Student: What surface of the target, the UPF0342 protein OB1136 from Oceanobacillus iheyensis, does this nanobody cover?

Target sequence: MANTLDVANNLEQALRESDEFKSLKEAYEAVMGEPTAKQMFENFRDTQLSLQEKQMQGIEITEEEVEKARQVVETVQQHEGISKLMEEEQRLNNLINEISQIITKPLEDLYGTAEQN

Starting nanobody: EVQLLESGGGEVQPGGSLRLSCAASGFTVSLTTMSWYRQAPGKQREWVSTINVLGITSYAESVKGRFTISRDNAKNTLYLQMSSLRAEDTAVYYCATFPGGVLGGIYYFMPDYWGQGTLVTVKP

Predicted starting complex, target first:
Amino acid sequence: MANTLDVANNLEQALRESDEFKSLKEAYEAVMGEPTAKQMFENFRDTQLSLQEKQMQGIEITEEEVEKARQVVETVQQHEGISKLMEEEQRLNNLINEISQIITKPLEDLYGTAEQN
Amino acid sequence: EVQLLESGGGEVQPGGSLRLSCAASGFTVSLTTMSWYRQAPGKQREWVSTINVLGITSYAESVKGRFTISRDNAKNTLYLQMSSLRAEDTAVYYCATFPGGVLGGIYYFMPDYWGQGTLVTVKP
């Protein structure tokens, strides 16, 4: 009998073969393979990580920092390759969300929707 | 402190429209991935729609073409415009937010912060 971890490894392989992952990988490689796009994307990621780190530490994000971050976002929004990459990231995230709902269904059946006959 | 307050729910006839609002404080809506979820009586809370940091939107298949997610950066507010409402859309609707993504939004947490919800009832 396959155990839970064996089935989870099969799921990992299915994810690697999914259209969502293949499209994401192609879009990522296109961005990372073009030096200007790579630099723009890395600057965007660095900006997002800096904000996330401050939020996790409870450090106030100033209005000046918000405006600078908005300008970085506007710059990458105009880049077709980076926008495609972010679209593919969202598609994959949707698939992961669906998988998560399947995996958590037994707990929901037990705790979250236990209505009596 | 992060706070989310939904409003705009109510009773509506099938085919009708409603606009839900989610007033946010303690973070900047336009720099965070924002989502709507809903929970019908006796069912698991389900994803409805997401808008990422770049403004790219996505929708659950059951609402695609009928619902539109948007945001107003000046008001720090998330919206869900619902049209062509059906009885199966009856639910408590929640806005939710995630920590920022590591790979420009690809890293997806389960939402850490949720509002109290607003009830939408579509009469049969």

Tutor: A helical face mixing nonpolar patches with polar side chains. The binder's CDR1 and CDR2 loops cover nonpolar spots around target Val66 and Phe44, while CDR3 and the framework meet mostly polar residues. Numbering is sequential along each chain. All structures and outcomes here are computed, with no experimental check.

Student: The first trial puts glutamate in place of CDR1 Leu31, which rests on target Val66, Ala69 and Arg70, and serine in place of CDR2 Val53, which meets target Phe44 and Val73. How would binding shift?

Tutor: It would likely weaken, so the starting nanobody remains the working design. In a different pose, Glu31 forms a salt bridge with target Arg70 and Ser53 has no steady partner. The charge pair apparently cannot repay the lost nonpolar packing.

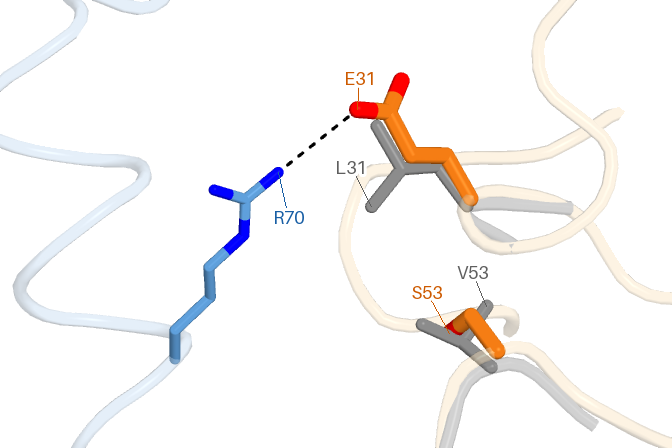
Glutamate in place of Leu31 and serine in place of Val53, with target Arg70; old side chains are gray, new ones orange and target residues blue. The close-ups each come from a single predicted structure, whose polar contacts are dashed; the text counts only contacts that most of the models share.

Student: In CDR3, take threonine in place of Gly100 and leucine in place of Tyr108, which graze target Gln52 and Asn97 respectively. Better or worse?

Tutor: Slightly better, by prediction, and both are kept. Thr100 lies against target Leu49 and Gln52, while Leu108 brushes Ile96. Threonine may supply packing that glycine cannot, though neither substitution is isolated.

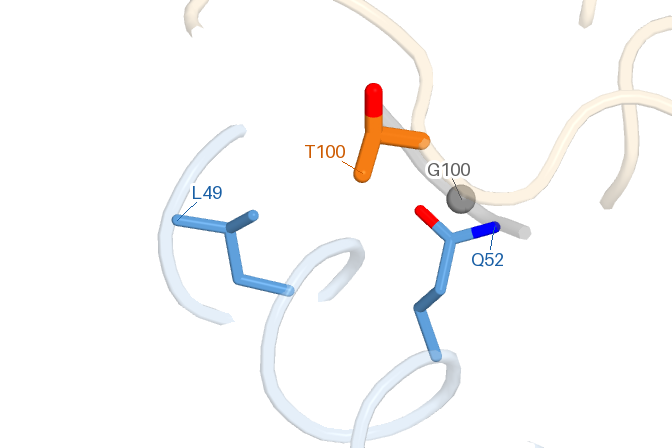
Threonine in place of Gly100, with target Leu49 and Gln52.

Student: How is the interaction altered by tryptophan in place of CDR2 Asn52, which lies against target Gln90, and tyrosine in place of CDR3 Pro99, which skims target Gln52?

Tutor: It is predicted to be greatly diminished. No reliable pose emerges, so contacts cannot explain it, though the large rings may be hard to accommodate.

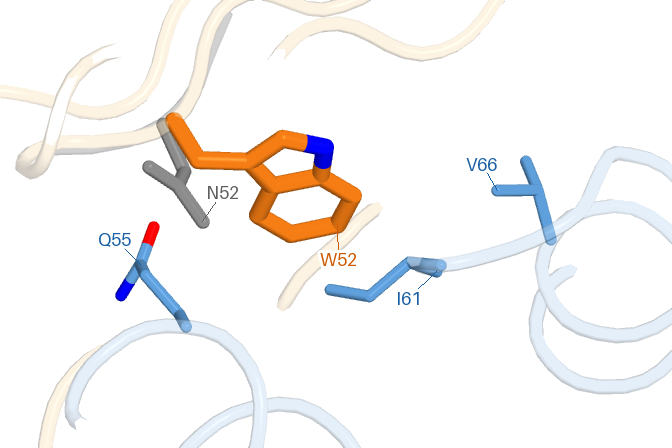
Tryptophan in place of Asn52, with target Gln55, Ile61 and Val66.

Student: How would binding shift with glycine back in place of Thr100, which meets target Leu49 and Gln52, and isoleucine in place of CDR3 Val102, which meets target Phe41, Phe44 and Met86?

Tutor: Probably very little, so the working design stands. Gly100 grazes target Gln48 and Gln52, and Ile102 moves onto Glu89. New framework hydrogen bonds may offset the lost packing.

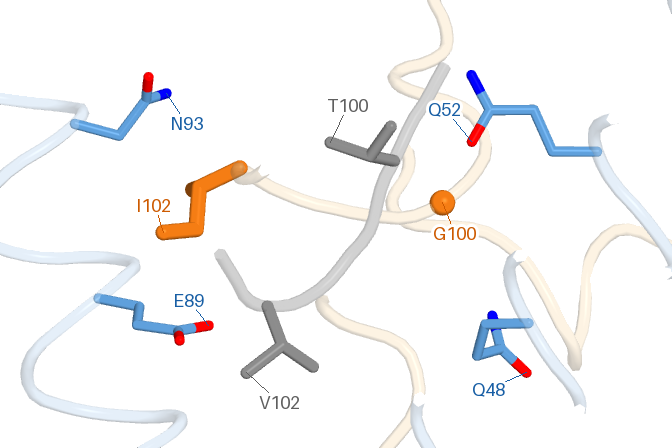
Isoleucine in place of Val102 and glycine in place of Thr100, with target Gln48, Gln52, Glu89 and Asn93.

Student: CDR3 Phe98 skims target Gln52, Asn93 and Asn97, and Tyr107 leans on Asn93. Is glycine in place of Phe98 with proline in place of Tyr107 better or worse?

Tutor: Neither; predicted binding is about the same. The pose shifts and neither new residue holds a contact, suggesting that those rings contribute little.

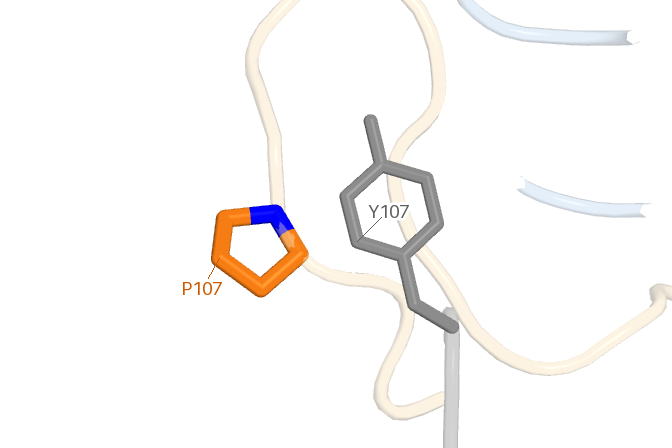
Proline in place of Tyr107, with no target residue close enough to draw.

Student: CDR2 Ile56 and Ser58 hydrogen-bond to target Gln90, Ile56 also touches Glu87, and CDR3 Leu103 has a backbone bond to target Glu89. What do leucine in place of Ile56, tyrosine in place of Ser58 and lysine in place of Leu103 do?

Tutor: They diminish the modelled interaction. Leu56 moves to target Gln77, Tyr58 covers Glu87 and Gln90, and Lys103 hardly reaches Arg45. Losing those hydrogen bonds, and some of binder Leu31's packing as the pose shifts, is a plausible cause.

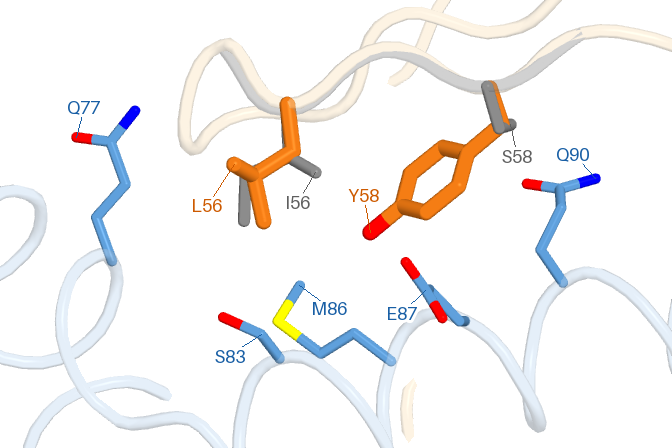
Leucine in place of Ile56 and tyrosine in place of Ser58, with target Gln77, Glu87 and Gln90.

Student: Binder Val102 sits on target Phe41, Phe44 and Met86, Ile106 grazes Glu89 and Asn93, and Phe109 grazes Asn97. How would binding shift with isoleucine in place of Val102 and glycine in place of both Ile106 and Phe109?

Tutor: It would probably hold level. Ile102 meets target Gln52, while the glycines make backbone hydrogen bonds to Glu89 and Asn93. CDR3 seems able to trade one set of contacts for another.

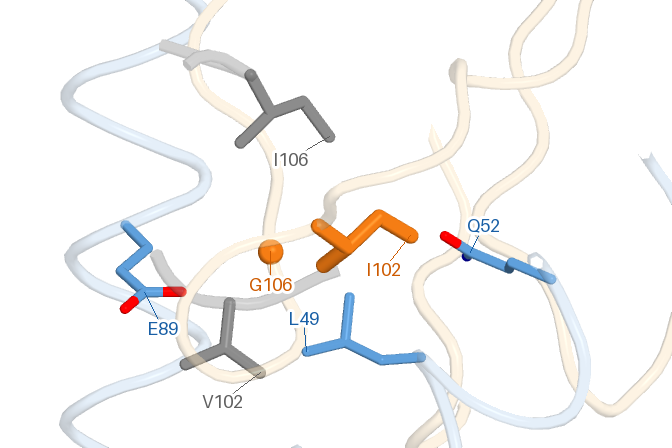
Isoleucine in place of Val102 and glycine in place of Ile106, with target Leu49, Gln52 and Glu89.

Student: Consider glutamine in place of Pro99, which skims target Gln52, and aspartate in place of CDR3 Met110, which rests on target Asn97. Better or worse than the working design?

Tutor: Worse, the prediction says. The pose shifts, and Gln99 gains a backbone bond to target Gln52, but Asp110 finds no lasting partner. A short acidic side chain may be a poor replacement for methionine against this acid-rich target.

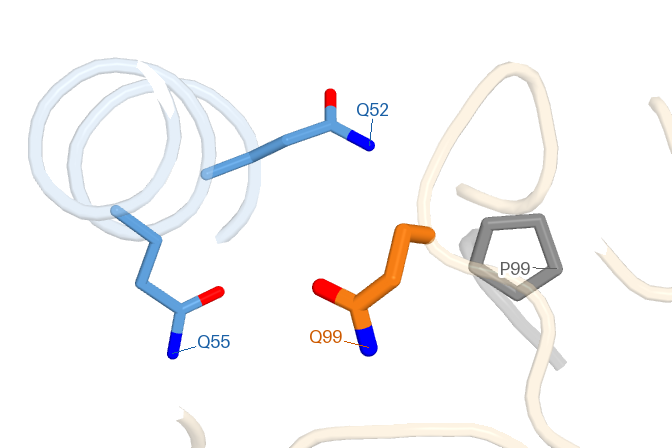
Glutamine in place of Pro99, with target Gln52 and Gln55.

Student: Binder Asn52 touches target Gln90, Val53 touches Phe44, Gln48 and Val73, and Leu103 bonds to Glu89. How do glutamine in place of Asn52, phenylalanine in place of Val53 and tyrosine in place of Leu103 alter the interaction?

Tutor: Its computed strength is essentially unaltered. Binder Gln52 makes only glancing contacts, Phe53 spreads over target Thr47, Gln48, Leu51, Ala69 and Val73, and Tyr103 bonds to Gln48 and Gln90. These gains may balance the packing that binder Leu31 loses in the shifted pose.

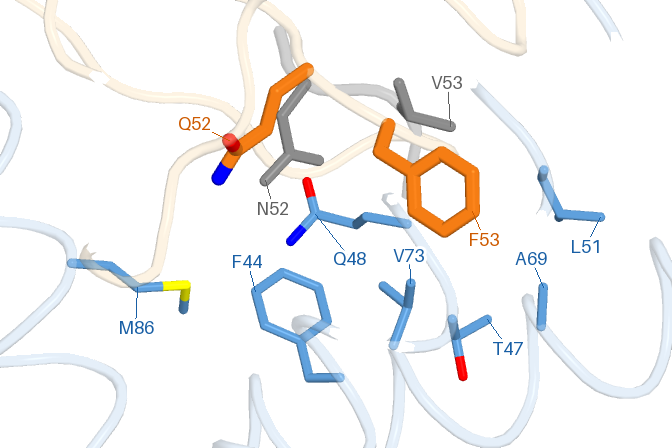
Phenylalanine in place of Val53 and glutamine in place of Asn52, with target Gln48, Leu51, Val73 and Met86.

Student: Next is aspartate in place of CDR1 Ser30, which grazes target Arg70, and leucine in place of CDR3 Gly104, which has no steady partner. Better or worse?

Tutor: Slightly better in the prediction, and both join the working design. Asp30 forms a salt bridge with target Arg70, and Leu104 brushes Glu89. The charge pair may help here because binder Leu31 is retained, though the substitutions are not separated.

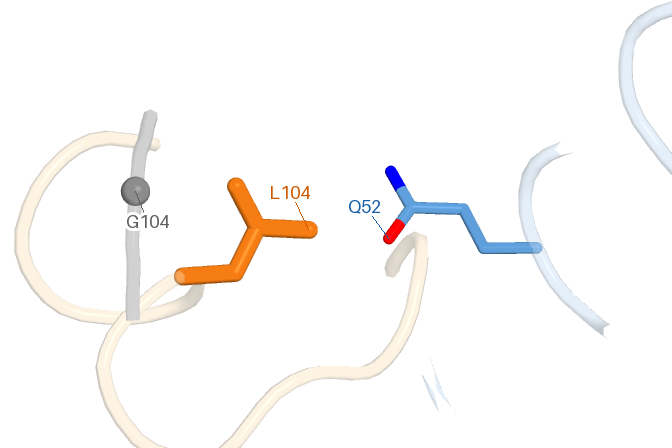
Leucine in place of Gly104, with target Gln52.

Student: CDR1 Thr28 skims target Val66 and Arg70, while binder Val29 and now Val102 lack stable contacts. What do proline in place of Thr28 and phenylalanine in place of both valines do?

Tutor: They slightly diminish the predicted interaction. Pro28 grazes target Val66, Phe29 has no partner, and Phe102 covers Phe41, Phe44, Arg45, Met86 and Glu89. The pose shifts and binder Val53 leaves target Val73, which may outweigh the added packing.

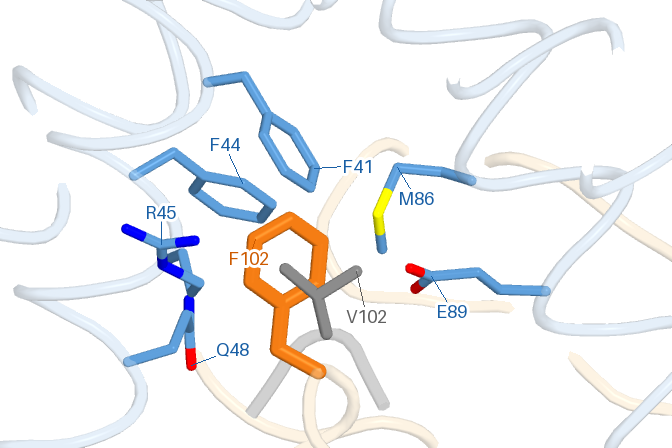
Phenylalanine in place of Val102, with target Phe41, Phe44, Arg45 and Met86.

Student: From the same starting contacts, how would binding shift with just proline in place of Thr28 and phenylalanine in place of Val102?

Tutor: It would probably not shift. Pro28 rests on target Val66, and Phe102 on Phe41, Phe44, Leu85 and Met86, without evident benefit. The previous small loss therefore points to binder Phe29, whose bulk may disturb CDR1.

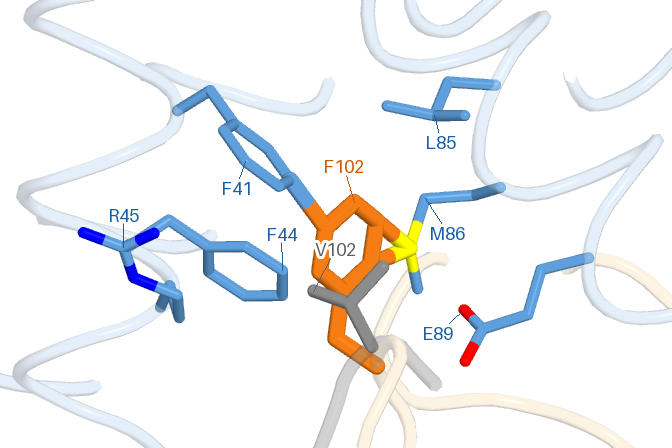
Phenylalanine in place of Val102, with target Phe41, Phe44, Leu85 and Met86.

Student: And phenylalanine in place of the unengaged Val102, with glycine in place of Ile106, now against target Glu89: better or worse?

Tutor: About the same, as modelled. Phe102 now lies on target Arg45, Leu49 and Gln52, and Gly106 holds no contact. The ring's changing partners suggest that it has no single preferred pocket.

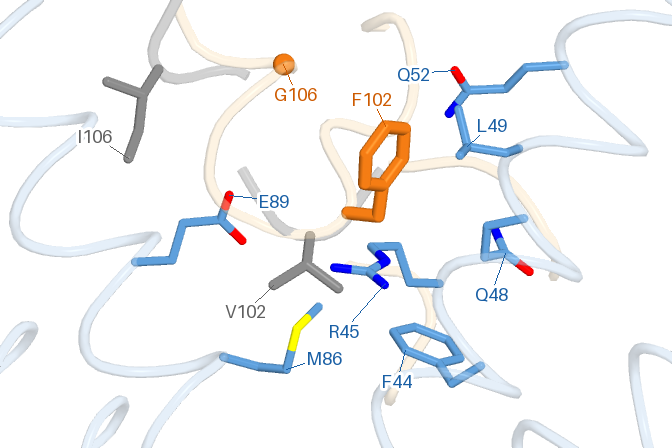
Phenylalanine in place of Val102 and glycine in place of Ile106, with target Arg45, Leu49, Gln52 and Glu89.

Student: At those same positions, what is the effect of isoleucine in place of Val102 with glycine in place of Ile106?

Tutor: Expected binding is much the same. Ile102 brushes target Glu89, and Gly106 makes a backbone bond to Asn93. Neither side chain appears decisive, and the working design stays.

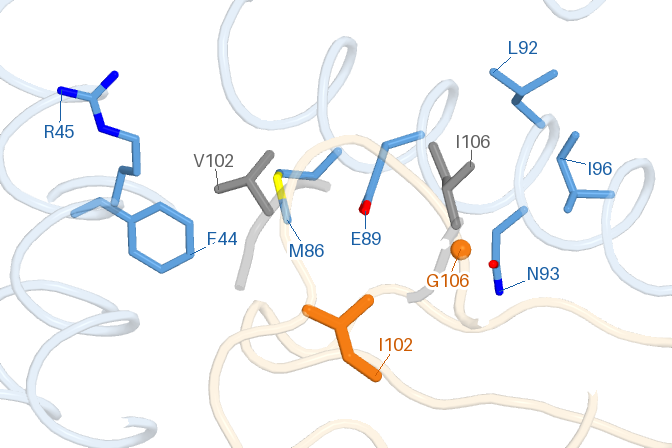
Glycine in place of Ile106 and isoleucine in place of Val102, with target Glu89 and Asn93.

Student: Binder Phe98 and Met110 currently lack steady partners, and Phe109 skims target Asn97. How would binding shift with glycine in place of both phenylalanines and lysine in place of Met110?

Tutor: It would probably strengthen, and all three are carried forward. Gly98 stays free, Gly109 grazes target Met56, Lys110 lies along Gln52, and binder Leu104 gains target Arg45. Shedding the rings may let CDR3 settle differently. Each glycine appears earlier in a neutral trial, but lysine is never tested alone, so the credit is shared.

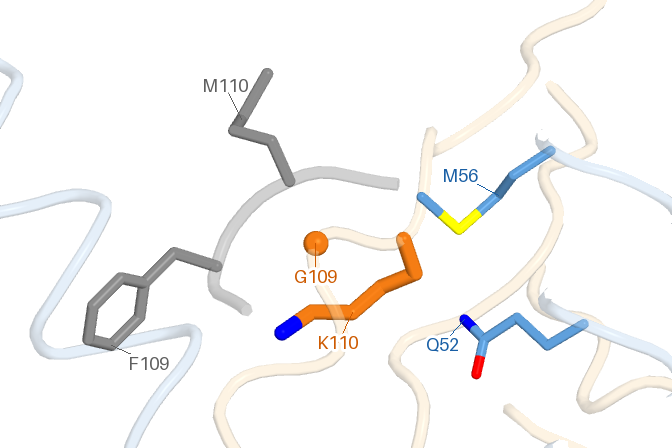
Lysine in place of Met110 and glycine in place of Phe109, with target Gln52 and Met56.

Student: Take glutamate in place of Leu31, which nestles among target Leu51, Val66, Ala69 and Arg70, and tyrosine in place of Asn52, which hydrogen-bonds to target Gln90. Better or worse?

Tutor: Far worse, by prediction. In a different pose, Glu31 sits on target Gln55, while Tyr52 touches Met86 and still bonds to Gln90. A charge probably suits leucine's largely nonpolar site poorly, though tyrosine's bulk may contribute.

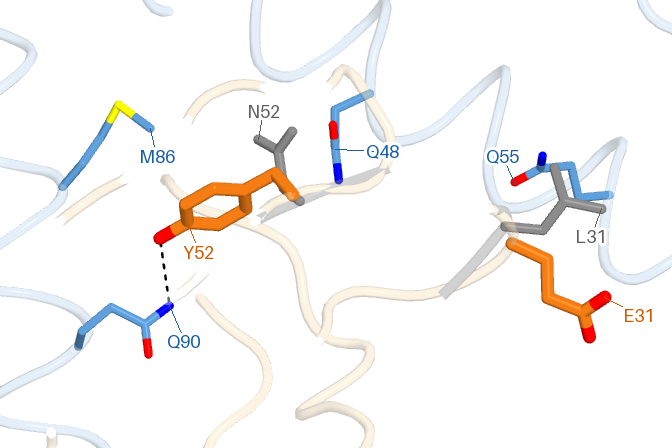
Glutamate in place of Leu31 and tyrosine in place of Asn52, with target Gln55, Met86 and Gln90.

Student: CDR2 Leu54 contacts target Phe44, Val76, Gln77 and Met86, with a backbone bond to Gln77. How does asparagine in place of Leu54 alter the interaction?

Tutor: It is predicted to be diminished. Asn54 still touches target Gln77 and Met86, but loses Phe44, Val76 and the backbone bond as the pose shifts. This lone substitution suggests that a polar amide cannot stand in for a similarly sized hydrocarbon here.

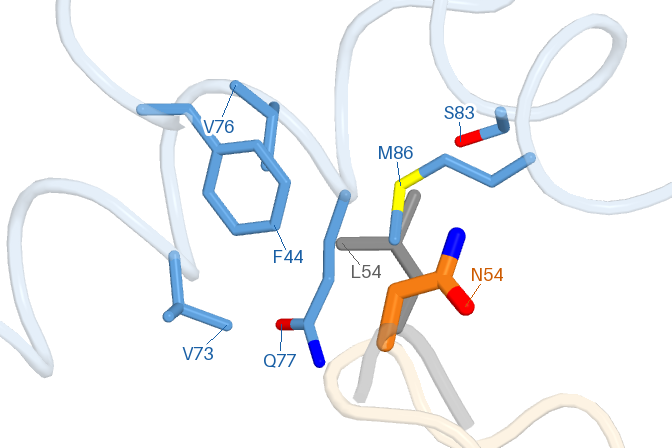
Asparagine in place of Leu54, with target Phe44, Val76, Gln77 and Met86.

Student: Which design is best overall?

Tutor: The one carrying Asp30, Gly98, Thr100, Leu104, Leu108, Gly109 and Lys110. It is predicted to bind far better than the start, with moderate confidence in its interface.

Final sequence: EVQLLESGGGEVQPGGSLRLSCAASGFTVDLTTMSWYRQAPGKQREWVSTINVLGITSYAESVKGRFTISRDNAKNTLYLQMSSLRAEDTAVYYCATGPTGVLLGIYLGKPDYWGQGTLVTVKP

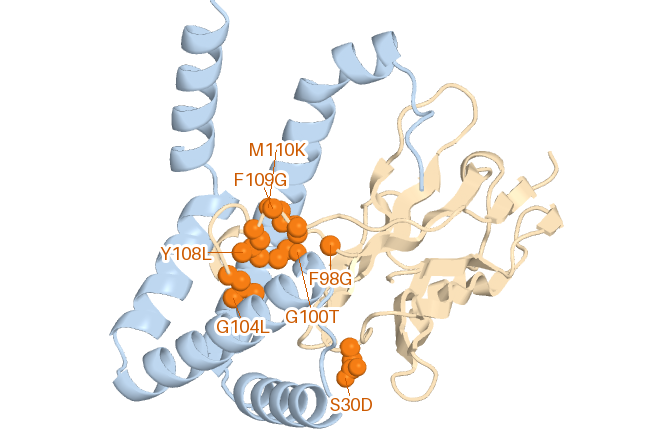
The final complex, with the target pale blue, the binder pale orange and side chains that differ from the start as orange spheres.

Student: So what does this target want from a binder?

Tutor: The predictions favor nonpolar anchors in CDR1 and CDR2: Leu31 by target Val66 and Ala69, Val53 and Leu54 around target Phe44, and Ile56 on target Met86. Beside these, they favor compact polar Asn52 and Ser58 bonding to target Gln90, and acidic Asp30 facing target Arg70. The binder's framework Gln44, Arg45 and Trp47 also make contacts, but are never varied.

CDR3 is more permissive, especially at positions 102 and 106, where extra contacts need not improve predicted binding. Its favored form combines glycines at 98 and 109 with lysine at 110. The predictions argue against asparagine at binder position 54 and, mildly, phenylalanine at 29. From combined substitutions only, they also discourage acids at 31 and 110, serine at 53 and large rings at 52.